Client: The target is a DUF1330 domain-containing protein from Mycolicibacterium, and the sequence may be only one domain of it. I have its sequence and that of the starting design, an antibody Fv with a heavy and a light chain.
Target sequence: MNGERPDLEALSRLPADRPVVMVNLMKFTAQGRDGYQRYVDEATPHLKRIGARVRYAGDRRESVLGSDVWWDAIMVVEYPSPQAFIDMVTDPGYRDAHRLRNDALERHELIATTAWS
Starting design, heavy then light: VH: EVQLQESGPSLVKPSQTLSLTCSVTGDSINNGFWSWIRKFPGNKLEYMGYIGLFNSTYYHPSLKSRISITRDTSKNQHYLQLSSVTTEDTATYYCANEFLEYWGEGTLVTVSA VL: DIVLTQSPATLSVTPGDSVSLSCRASQSVENPLHWYQQKSHESPRLLIKYASKSESGIPSRFSGSGSGTDFTLSINSVETEDFGMYFCQQSSPHSDTFGGGTKLEIK

The predicted pose of the binder on its target:
């Protein structure tokens, strides 16, 4: 289980000059959606600063094929490089956003991906 | 191609509320954030604020008591309201996309008795 | 609030000249410093993002450099379509400001 810190070594092994798309899988605590809204308020300025783009955000509705899943929501964010993500999460100014996110989530996974070519 | 177009009245009286609409085509305003900027006489630009995901907003501190930015995702529009205007609010108002890559044509709003 | 001071306020040149426009910040701005061009009767156009990265479709004669508090937009061999206003902008978290602009005009 990744604690509250991303594995920066894993990210440093990705191509430095290409975008990375982060898939966020999230299960909220009972009151977590209000807390997550506050996280978005705090995080948006940082996403703007580093050039990150939210590509999609949505709630889990129906399992159409396959087994049960654990997550309530998915958010897909494109970062211009792995370093851009690292710069954001290691910035002391991001600490409040990080705390708000952790407090809102019962369980989360963050997966780095690259687009099919 | 993303296109943005401002609309609203060109003349507003002091103490009234200035209300503008930004209509967006070629992209959905559901994601990202969408900005308002104004240019005063004398070519001074001011970043006014944005609205983004989950209606998250940012407002320039000098405007915070008077500004509201909202959106209607079903119409693909976002809106600027600026209350208690004075002649100092006379400017060309622009809307722009997430990273100010695409700007509207701008609309001149004159505040005059 | 981070104040951006652009100099000179006006720069008069002949087409073919090479020029540099200055943007100085009141405190350090790490990376989110951007440059825009605005010609008469047009909307602003993004030229350079993150101090030195050219926006897609921008002629190679435009380049940006600098870090911290001092930033420069360079135009190598000015063309007649380059005359107009140039603005710098910074987008540090919770602070978005523009410089006062430099007018590039024909001598």
């Amino acid at each position: 289980m990744n604690g509250e810190r991303p594995d920066l070594e894993a990210l440093s092994r990705l191509p430095a000059d290409r975008p990375v798309v982060m898939v966020n899988l999230m299960k909220f605590t009972a009151q977590g959606r209000d807390g997550y809204q506050r996280y978005v308020d705090e995080a948006t300025p940082h996403l703007k600063r580093i050039g990150a783009r939210v590509r999609y955000a949505g709630d889990r509705r129906e399992s159409v094929l396959g087994s049960d899943v654990w997550w309530d929501a998915i958010m897909v964010v494109e970062y211009p490089s792995p370093q851009a993500f690292i710069d954001m999460v290691t910035d002391p100014g991001y600490r409040d956003a990080h705390r708000l996110r952790n407090d809102a989530l019962e369980r989360h996974e963050l997966i780095a991906t690259t687009a099919w070519s | 191609e993303v296109q943005l177009q401002e609309s609203g009245p060109s003349l507003v009286k002091p103490s009234q509320t200035l209300s503008l609409t930004c209509s967006v085509t070629g992209d959905s305003i559901n994601n990202g954030f969408w900005s308002w900027i104004r240019k005063f006489p004398g070519n001074k630009l001011e970043y006014m604020g944005y609205i983004g995901l989950f209606n998250s907003t940012y407002y320039h501190p000098s405007l915070k008591s008077r500004i509201s930015i909202t959106r209607d995702t079903s119409k693909n529009q976002h809106y600027l309201q600026l209350s208690s205007v004075t002649t100092e609010d006379t400017a060309t108002y622009y809307c722009a996309n997430e990273f100010l890559e695409y700007w509207g044509e701008g609309t001149l709003v004159t505040v005059s008795a | 609030d981070i104040v951006l001071t652009q100099s000179p306020a006006t720069l008069s040149v002949t087409p073919g000249d090479s020029v540099s426009l200055s943007c100085r910040a009141s405190q350090s701005v790490e990376n989110p410093l951007h440059w825009y061009q605005q010609k008469s009767h047009e909307s602003p156009r993004l030229l350079i993002k993150y101090a030195s990265k050219s926006e897609s479709g921008i002629p190679s004669r435009f380049s940006g450099s600098g870090s911290g508090t001092d930033f420069t937009l360079s135009i190598n061999s000015v063309e007649t379509e380059d005359f107009g206003m140039y603005f710098c902008q910074q987008s540090s978290p919770h602070s978005d400001t523009f410089g006062g602009g430099t007018k590039l005009e024909i001598k």
Where on the target does this antibody sit, and what holds it there?

Consultant: It sits on a surface made of helical residues from Arg33 to Ile50, a short loop at Gly51 and Ala52, and strand residues Arg53 to Ala57, with Met75 close by. The surface mixes greasy patches with positive charge, notably Lys48, Arg49 and Arg53.

In the starting model, the heavy chain covers most of it. Heavy Phe33 and Tyr50 lie on the target's Thr44 and Lys48, heavy Leu53 on Val54 and Ala57, and heavy Phe54 on Tyr36, Gln37 and Val40. Heavy Glu98 and Glu101 form salt bridges with Arg53. From the light chain, Asp96 pairs with Lys48, and the Tyr50 side chain hydrogen-bonds to the target's backbone. Residues are numbered sequentially along each chain.

Everything here, structures and outcomes alike, is computed from predicted complexes and their interfaces, not measured. Whether any of these designs really binds is unknown.

Client: Start with heavy N31V, in CDR-H1. Does this mutation tend to improve or spoil binding to the target?

Consultant: It is predicted to improve it, so N31V becomes the current lead. Heavy Asn31 only grazes the target's Val54, Arg55 and Tyr56. Val31 settles against Val54 and Tyr56. A likely reason is that a greasy side chain suits these neighbours better than a polar amide does.

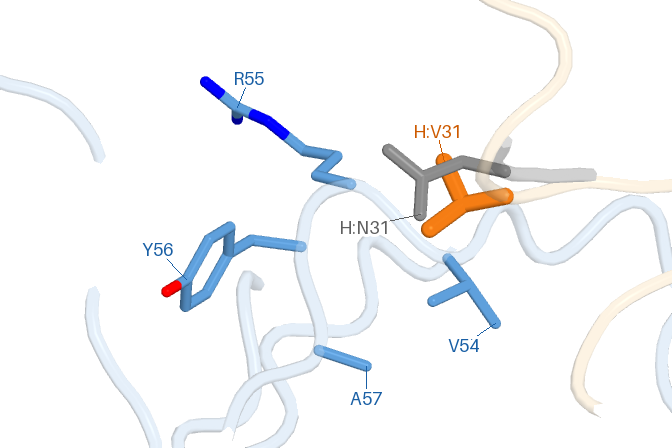
Heavy N31V, with the old side chain in gray, the new one in orange and the target's Val54, Arg55, Tyr56 and Ala57 in blue. Throughout, dashed lines are the polar contacts of just the one model drawn; the description keeps to bonds found in a majority of the models.

Client: Now the light chain: P32E, in CDR-L1. In the computational model, does it tighten or loosen the complex?

Consultant: It loosens the modelled complex, and the current lead stays. Light Pro32 rests on the target's Arg49, and Glu32 does too. An acid beside an arginine might look promising, but no salt bridge appears in the model. The contacts don't explain the loss.

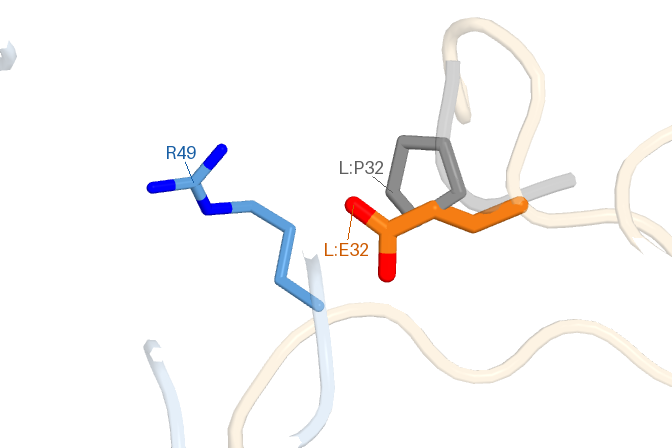
Light P32E beside the target's Arg49.

Client: Where does light D96R, in CDR-L3, stand relative to the current lead in terms of binding the target?

Consultant: Far behind it, by prediction, so the mutation is dropped. Light Asp96 makes a salt bridge with the target's Lys48. With Arg96, the model no longer places the antibody on the target with any confidence. The probable cause is charge: the mutation swaps an attraction to Lys48 for a repulsion.

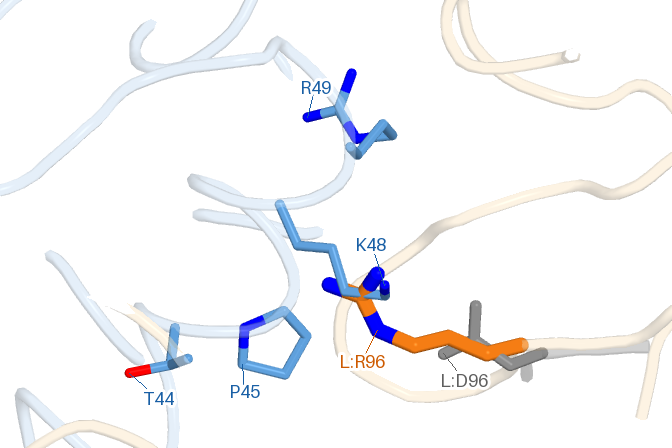
Light D96R, laid onto the earlier design's pose, near the target's Thr44, Pro45, Lys48 and Arg49.

Client: Does heavy L53I, in CDR-H2, outperform the current lead at binding?

Consultant: No, the two are predicted to perform about alike, and the lead is unchanged. Heavy Leu53 packs against the target's Ala57. Ile53 makes only loose contact with several residues, among them Val40, Val54 and Met75, while the neighbouring heavy Phe54 gains contact with Met75. The two side chains are similar in size and greasiness, which may be why little changes.

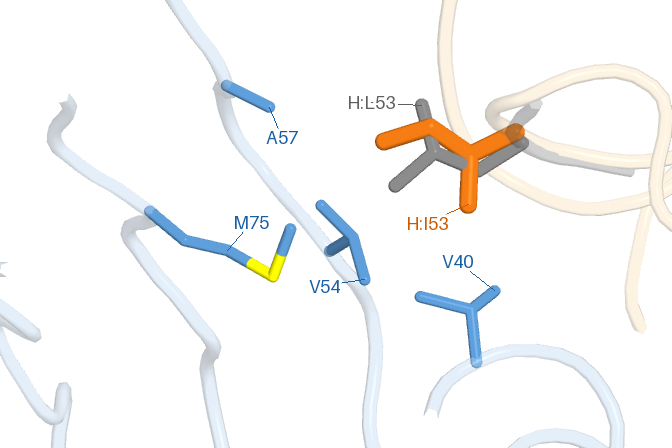
Heavy L53I near the target's Val40, Val54, Ala57 and Met75.

Client: I would like to know how heavy F33W, in CDR-H1, compares with the current lead in its affinity for the target.

Consultant: Its predicted affinity is better, and it becomes the current lead. Heavy Phe33 lies against the target's Lys48. Trp33 keeps that contact and adds Thr44 and Leu47. The larger aromatic ring probably helps by covering more of the helix.

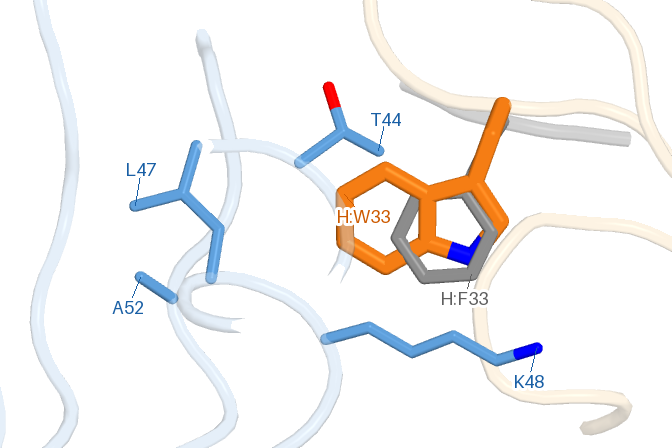
Heavy F33W over the target's Thr44, Leu47, Lys48 and Ala52.

Client: Take light Y50R, in CDR-L2. Is it predicted to bind the target less well than the current lead?

Consultant: Yes, the model predicts weaker binding, and the mutation is not kept. The light Tyr50 side chain hydrogen-bonds to the backbone of the target's Lys48 and Gly51 and packs against Ile50 and Gly51. Arg50 holds no lasting contact. Placing a positive charge near Lys48 and Arg49 is a plausible reason.

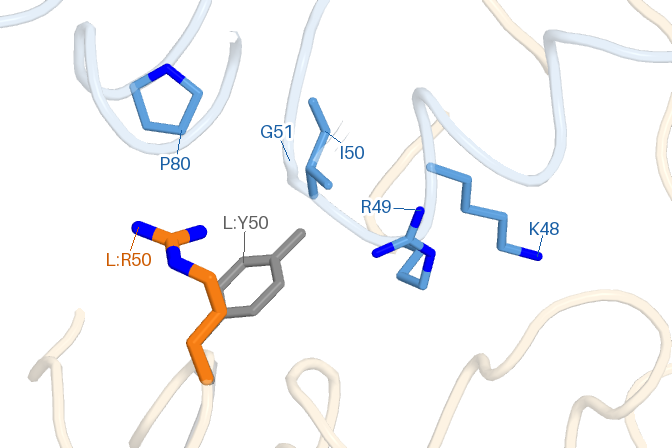
Light Y50R near the target's Lys48, Arg49, Ile50, Gly51 and Pro80.

Client: Then heavy E98D, in CDR-H3. Does this mutation tend to improve or spoil binding?

Consultant: It seems to do neither; the prediction is about level, and the current lead stands. Heavy Glu98 has a salt bridge with the target's Arg53, and Asp98 keeps it. Elsewhere, light Pro93 gains contact with Pro45. The preserved negative charge probably accounts for the similar result.

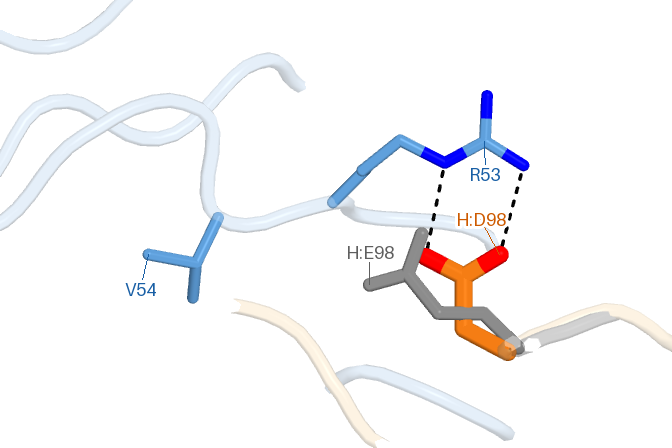
Heavy E98D facing the target's Arg53 and Val54.

Client: Back to heavy position 53, this time with L53S. Does it tighten or loosen the modelled complex?

Consultant: It loosens the complex in the model, so Leu53 remains. Heavy Leu53 packs on the target's Val40 and Ala57, whereas Ser53 only brushes Val40. Heavy Phe54 again picks up Met75, but the prediction is still worse. Serine is small and polar, and probably fills this greasy spot poorly.

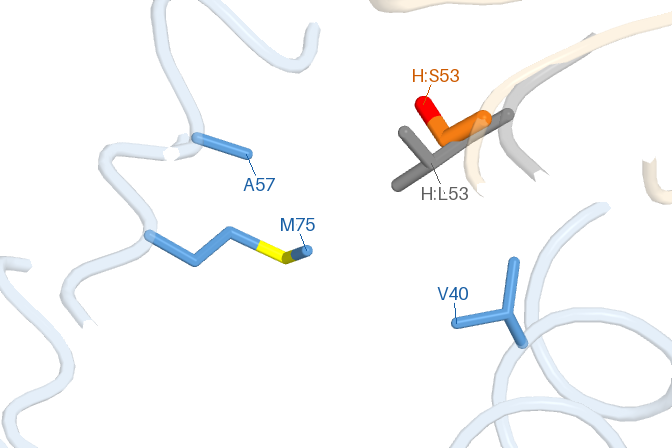
Heavy L53S near the target's Val40, Ala57 and Met75.

Client: Where does heavy F99H, in CDR-H3, stand relative to the current lead?

Consultant: Ahead of it, by prediction, and it is carried forward. Heavy Phe99 packs on the target's Lys48, Gly51, Ala52 and Arg53. His99 keeps most of that packing, and its side chain adds a hydrogen bond to the backbone of Ala52. Light Pro93 also gains Pro45, while light Tyr50 loses its bond to the backbone of Lys48. The likely benefit is a ring that can both pack and hydrogen-bond.

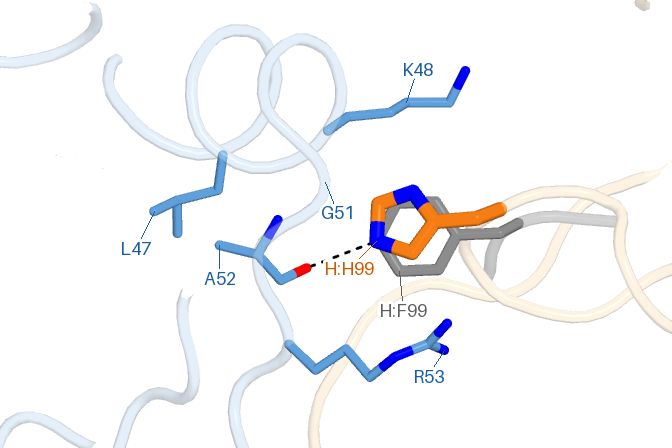
Heavy F99H by the target's Leu47, Lys48, Gly51, Ala52 and Arg53.

Client: Light position 96 again, now as D96T. Does it outperform the current lead at binding?

Consultant: No, it is predicted to underperform, and Asp96 is retained. Light Asp96 has its salt bridge with the target's Lys48; Thr96 offers only a hydrogen bond to the same residue. Light Pro93 also loses its contact with Pro45. Giving up the negative charge opposite a lysine is the likeliest reason.

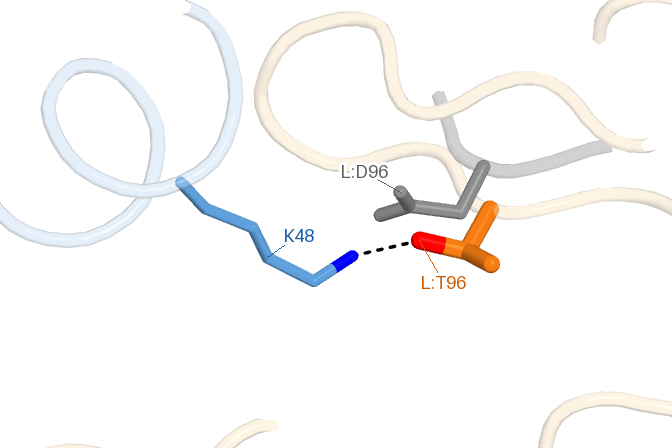
Light D96T opposite the target's Lys48.

Client: This step combines three mutations: heavy W33F/F54M and light P93D. The first restores the starting residue. How does the combination compare with the current lead in its affinity for the target?

Consultant: Its predicted affinity is better, and all three mutations enter the current lead. The contacts don't make the reason obvious. Heavy Phe33 keeps the target's Lys48 but gives up Thr44 and Leu47. Heavy Met54 covers Tyr36, Gln37 and Val40 as Phe54 did, now with a hydrogen bond from its own backbone to Gln37. Light Asp93 barely reaches Lys48, where Pro93 packed on Pro45, His46 and Arg49, and light Pro32 loses Arg49. Because the mutations arrive together, none can be credited alone.

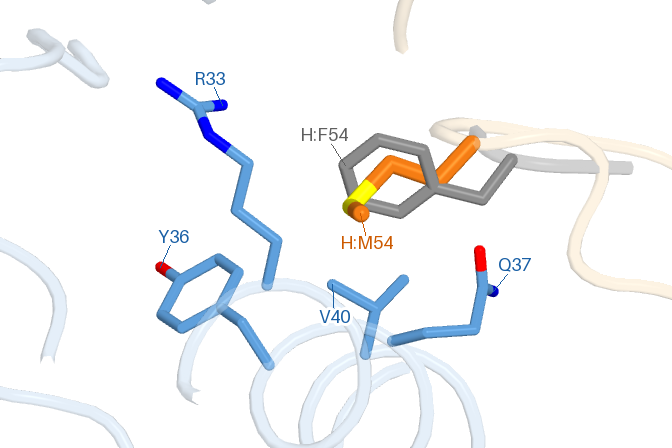
Heavy F54M, one of the three mutations, near the target's Arg33, Tyr36, Gln37 and Val40.

Client: And light S92Y, in CDR-L3? Is it predicted to fall below the current lead at binding the target?

Consultant: No, comparable binding is anticipated, and the lead does not change. Light Ser92 scarcely meets the target's Arg49, while Tyr92 packs against it. The extra contact brings no predicted gain, and the contacts don't say why.

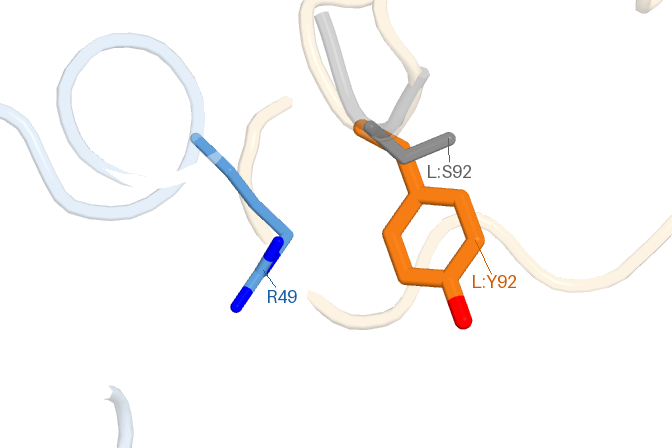
Light S92Y beside the target's Arg49.

Client: Another combined step: heavy S56R/E101K with light S91V. Do these mutations together improve or spoil binding?

Consultant: Together they are predicted to spoil it, so none is kept. Heavy Arg56 actually gains contacts, including a salt bridge with the target's Asp41, and light Val91 packs on Lys48. Against that, heavy Lys101 loses the salt bridge Glu101 had with Arg53, and heavy Met54 loses its backbone hydrogen bond to Gln37. A lysine facing Arg53 is a reasonable suspect, but the step cannot separate the three.

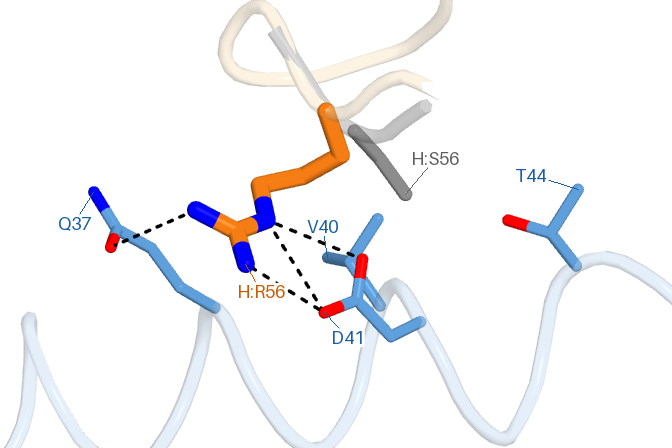
Heavy S56R, one of the three mutations, near the target's Gln37, Val40, Asp41 and Thr44.

Client: Heavy position 99 once more, as H99M. Does it tighten or loosen the modelled complex?

Consultant: The model has it loosening the complex, and His99 stays. Heavy His99 packs on the target's Lys48, Gly51 and Arg53 and hydrogen-bonds to the backbone of Ala52. Met99 keeps only Gly51 and Arg53. Methionine's side chain is a poor hydrogen-bonding partner, which fits the loss.

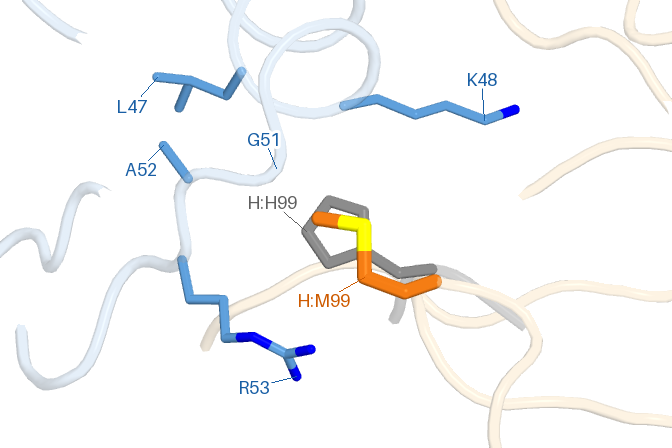
Heavy H99M by the target's Leu47, Lys48, Gly51, Ala52 and Arg53.

Client: Where does light H94E, in CDR-L3, stand relative to the current lead?

Consultant: About level with it in the predictions, so the lead stands. Light His94 packs on the target's Pro45, and Glu94 does the same. With that one contact preserved, a similar result is unsurprising.

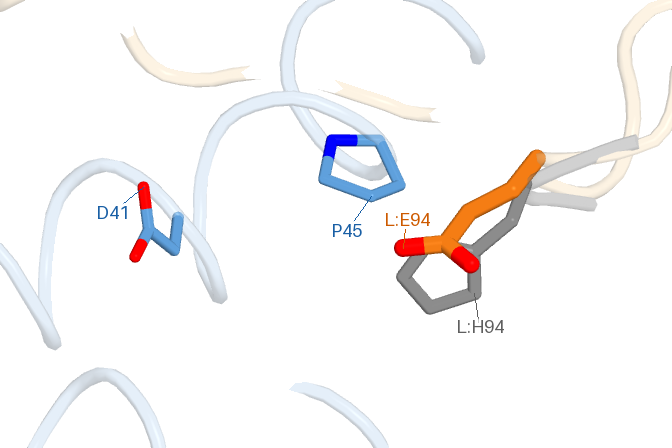
Light H94E near the target's Asp41 and Pro45.

Client: Now heavy F33W again, but on the present background. Does it outperform the current lead?

Consultant: No, they are predicted to perform about alike, so Phe33 stays. Trp33 again adds the target's Thr44 and Leu47 to Lys48, and light Pro32 regains Arg49, but heavy Met54 loses Val40. That loss may offset the gain. The same mutation was predicted to help on an earlier background, so its value seems to depend on its surroundings.

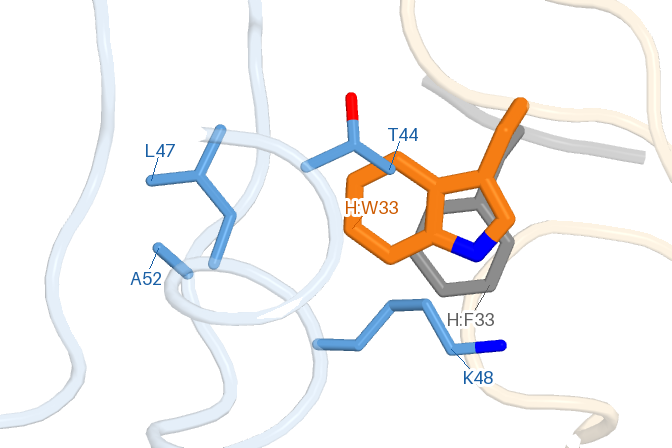
Heavy F33W, on the later background, over the target's Thr44, Leu47, Lys48 and Ala52.

Client: Which design comes out best overall, and how does it differ from the start?

Consultant: The best is the current lead, which is the three-mutation step built on N31V and F99H. Compared with the start, it carries heavy N31V/F54M/F99H and light P93D. It is predicted to be far better than the starting design, with a confidently modelled interface.
Final design, heavy then light: VH: EVQLQESGPSLVKPSQTLSLTCSVTGDSINVGFWSWIRKFPGNKLEYMGYIGLMNSTYYHPSLKSRISITRDTSKNQHYLQLSSVTTEDTATYYCANEHLEYWGEGTLVTVSA VL: DIVLTQSPATLSVTPGDSVSLSCRASQSVENPLHWYQQKSHESPRLLIKYASKSESGIPSRFSGSGSGTDFTLSINSVETEDFGMYFCQQSSDHSDTFGGGTKLEIK

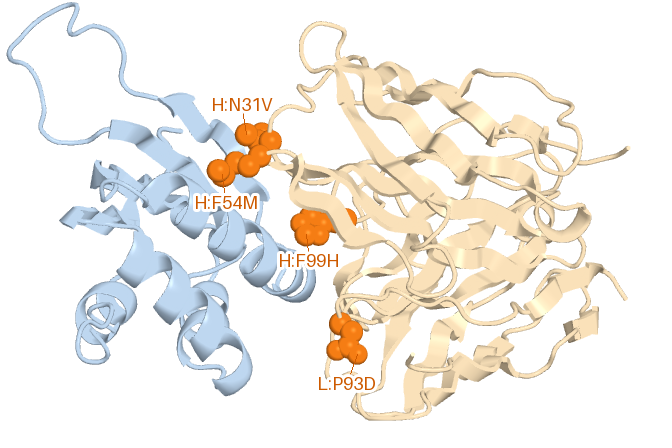
The whole final complex, with the target in pale blue, the binder in pale orange and the side chains that differ from the start as orange spheres.

Client: So what does this target want from a binder?

Consultant: The predictions favor matching charge at a few points and greasy or aromatic cover between them.

Opposite the target's Lys48, light position 96 wants an acid: Asp beats Thr, and Arg is far worse. Opposite Arg53, heavy 98 accepts either Glu or Asp. Glu at heavy 101 looks worth keeping, though its replacement was tried only alongside other mutations.

Heavy 99 favors His, which packs and also hydrogen-bonds to the backbone of Ala52; Phe and Met both do less well. Light 50 favors Tyr over Arg.

For greasy cover, heavy 31 prefers Val to Asn near Val54 and Tyr56. Heavy 53 accepts Leu or Ile but not Ser. Heavy 33 suits an aromatic, with the choice between Phe and Trp depending on background. Met at heavy 54 and Asp at light 93 belong to the best design, but their separate effects are unknown.

Light 92 and 94 tolerate the one change tried at each, while light 32 prefers Pro to Glu for reasons the contacts don't show. Above all, avoid putting positive charge against Lys48, Arg49 and Arg53, and don't assume that more contacts mean stronger predicted binding.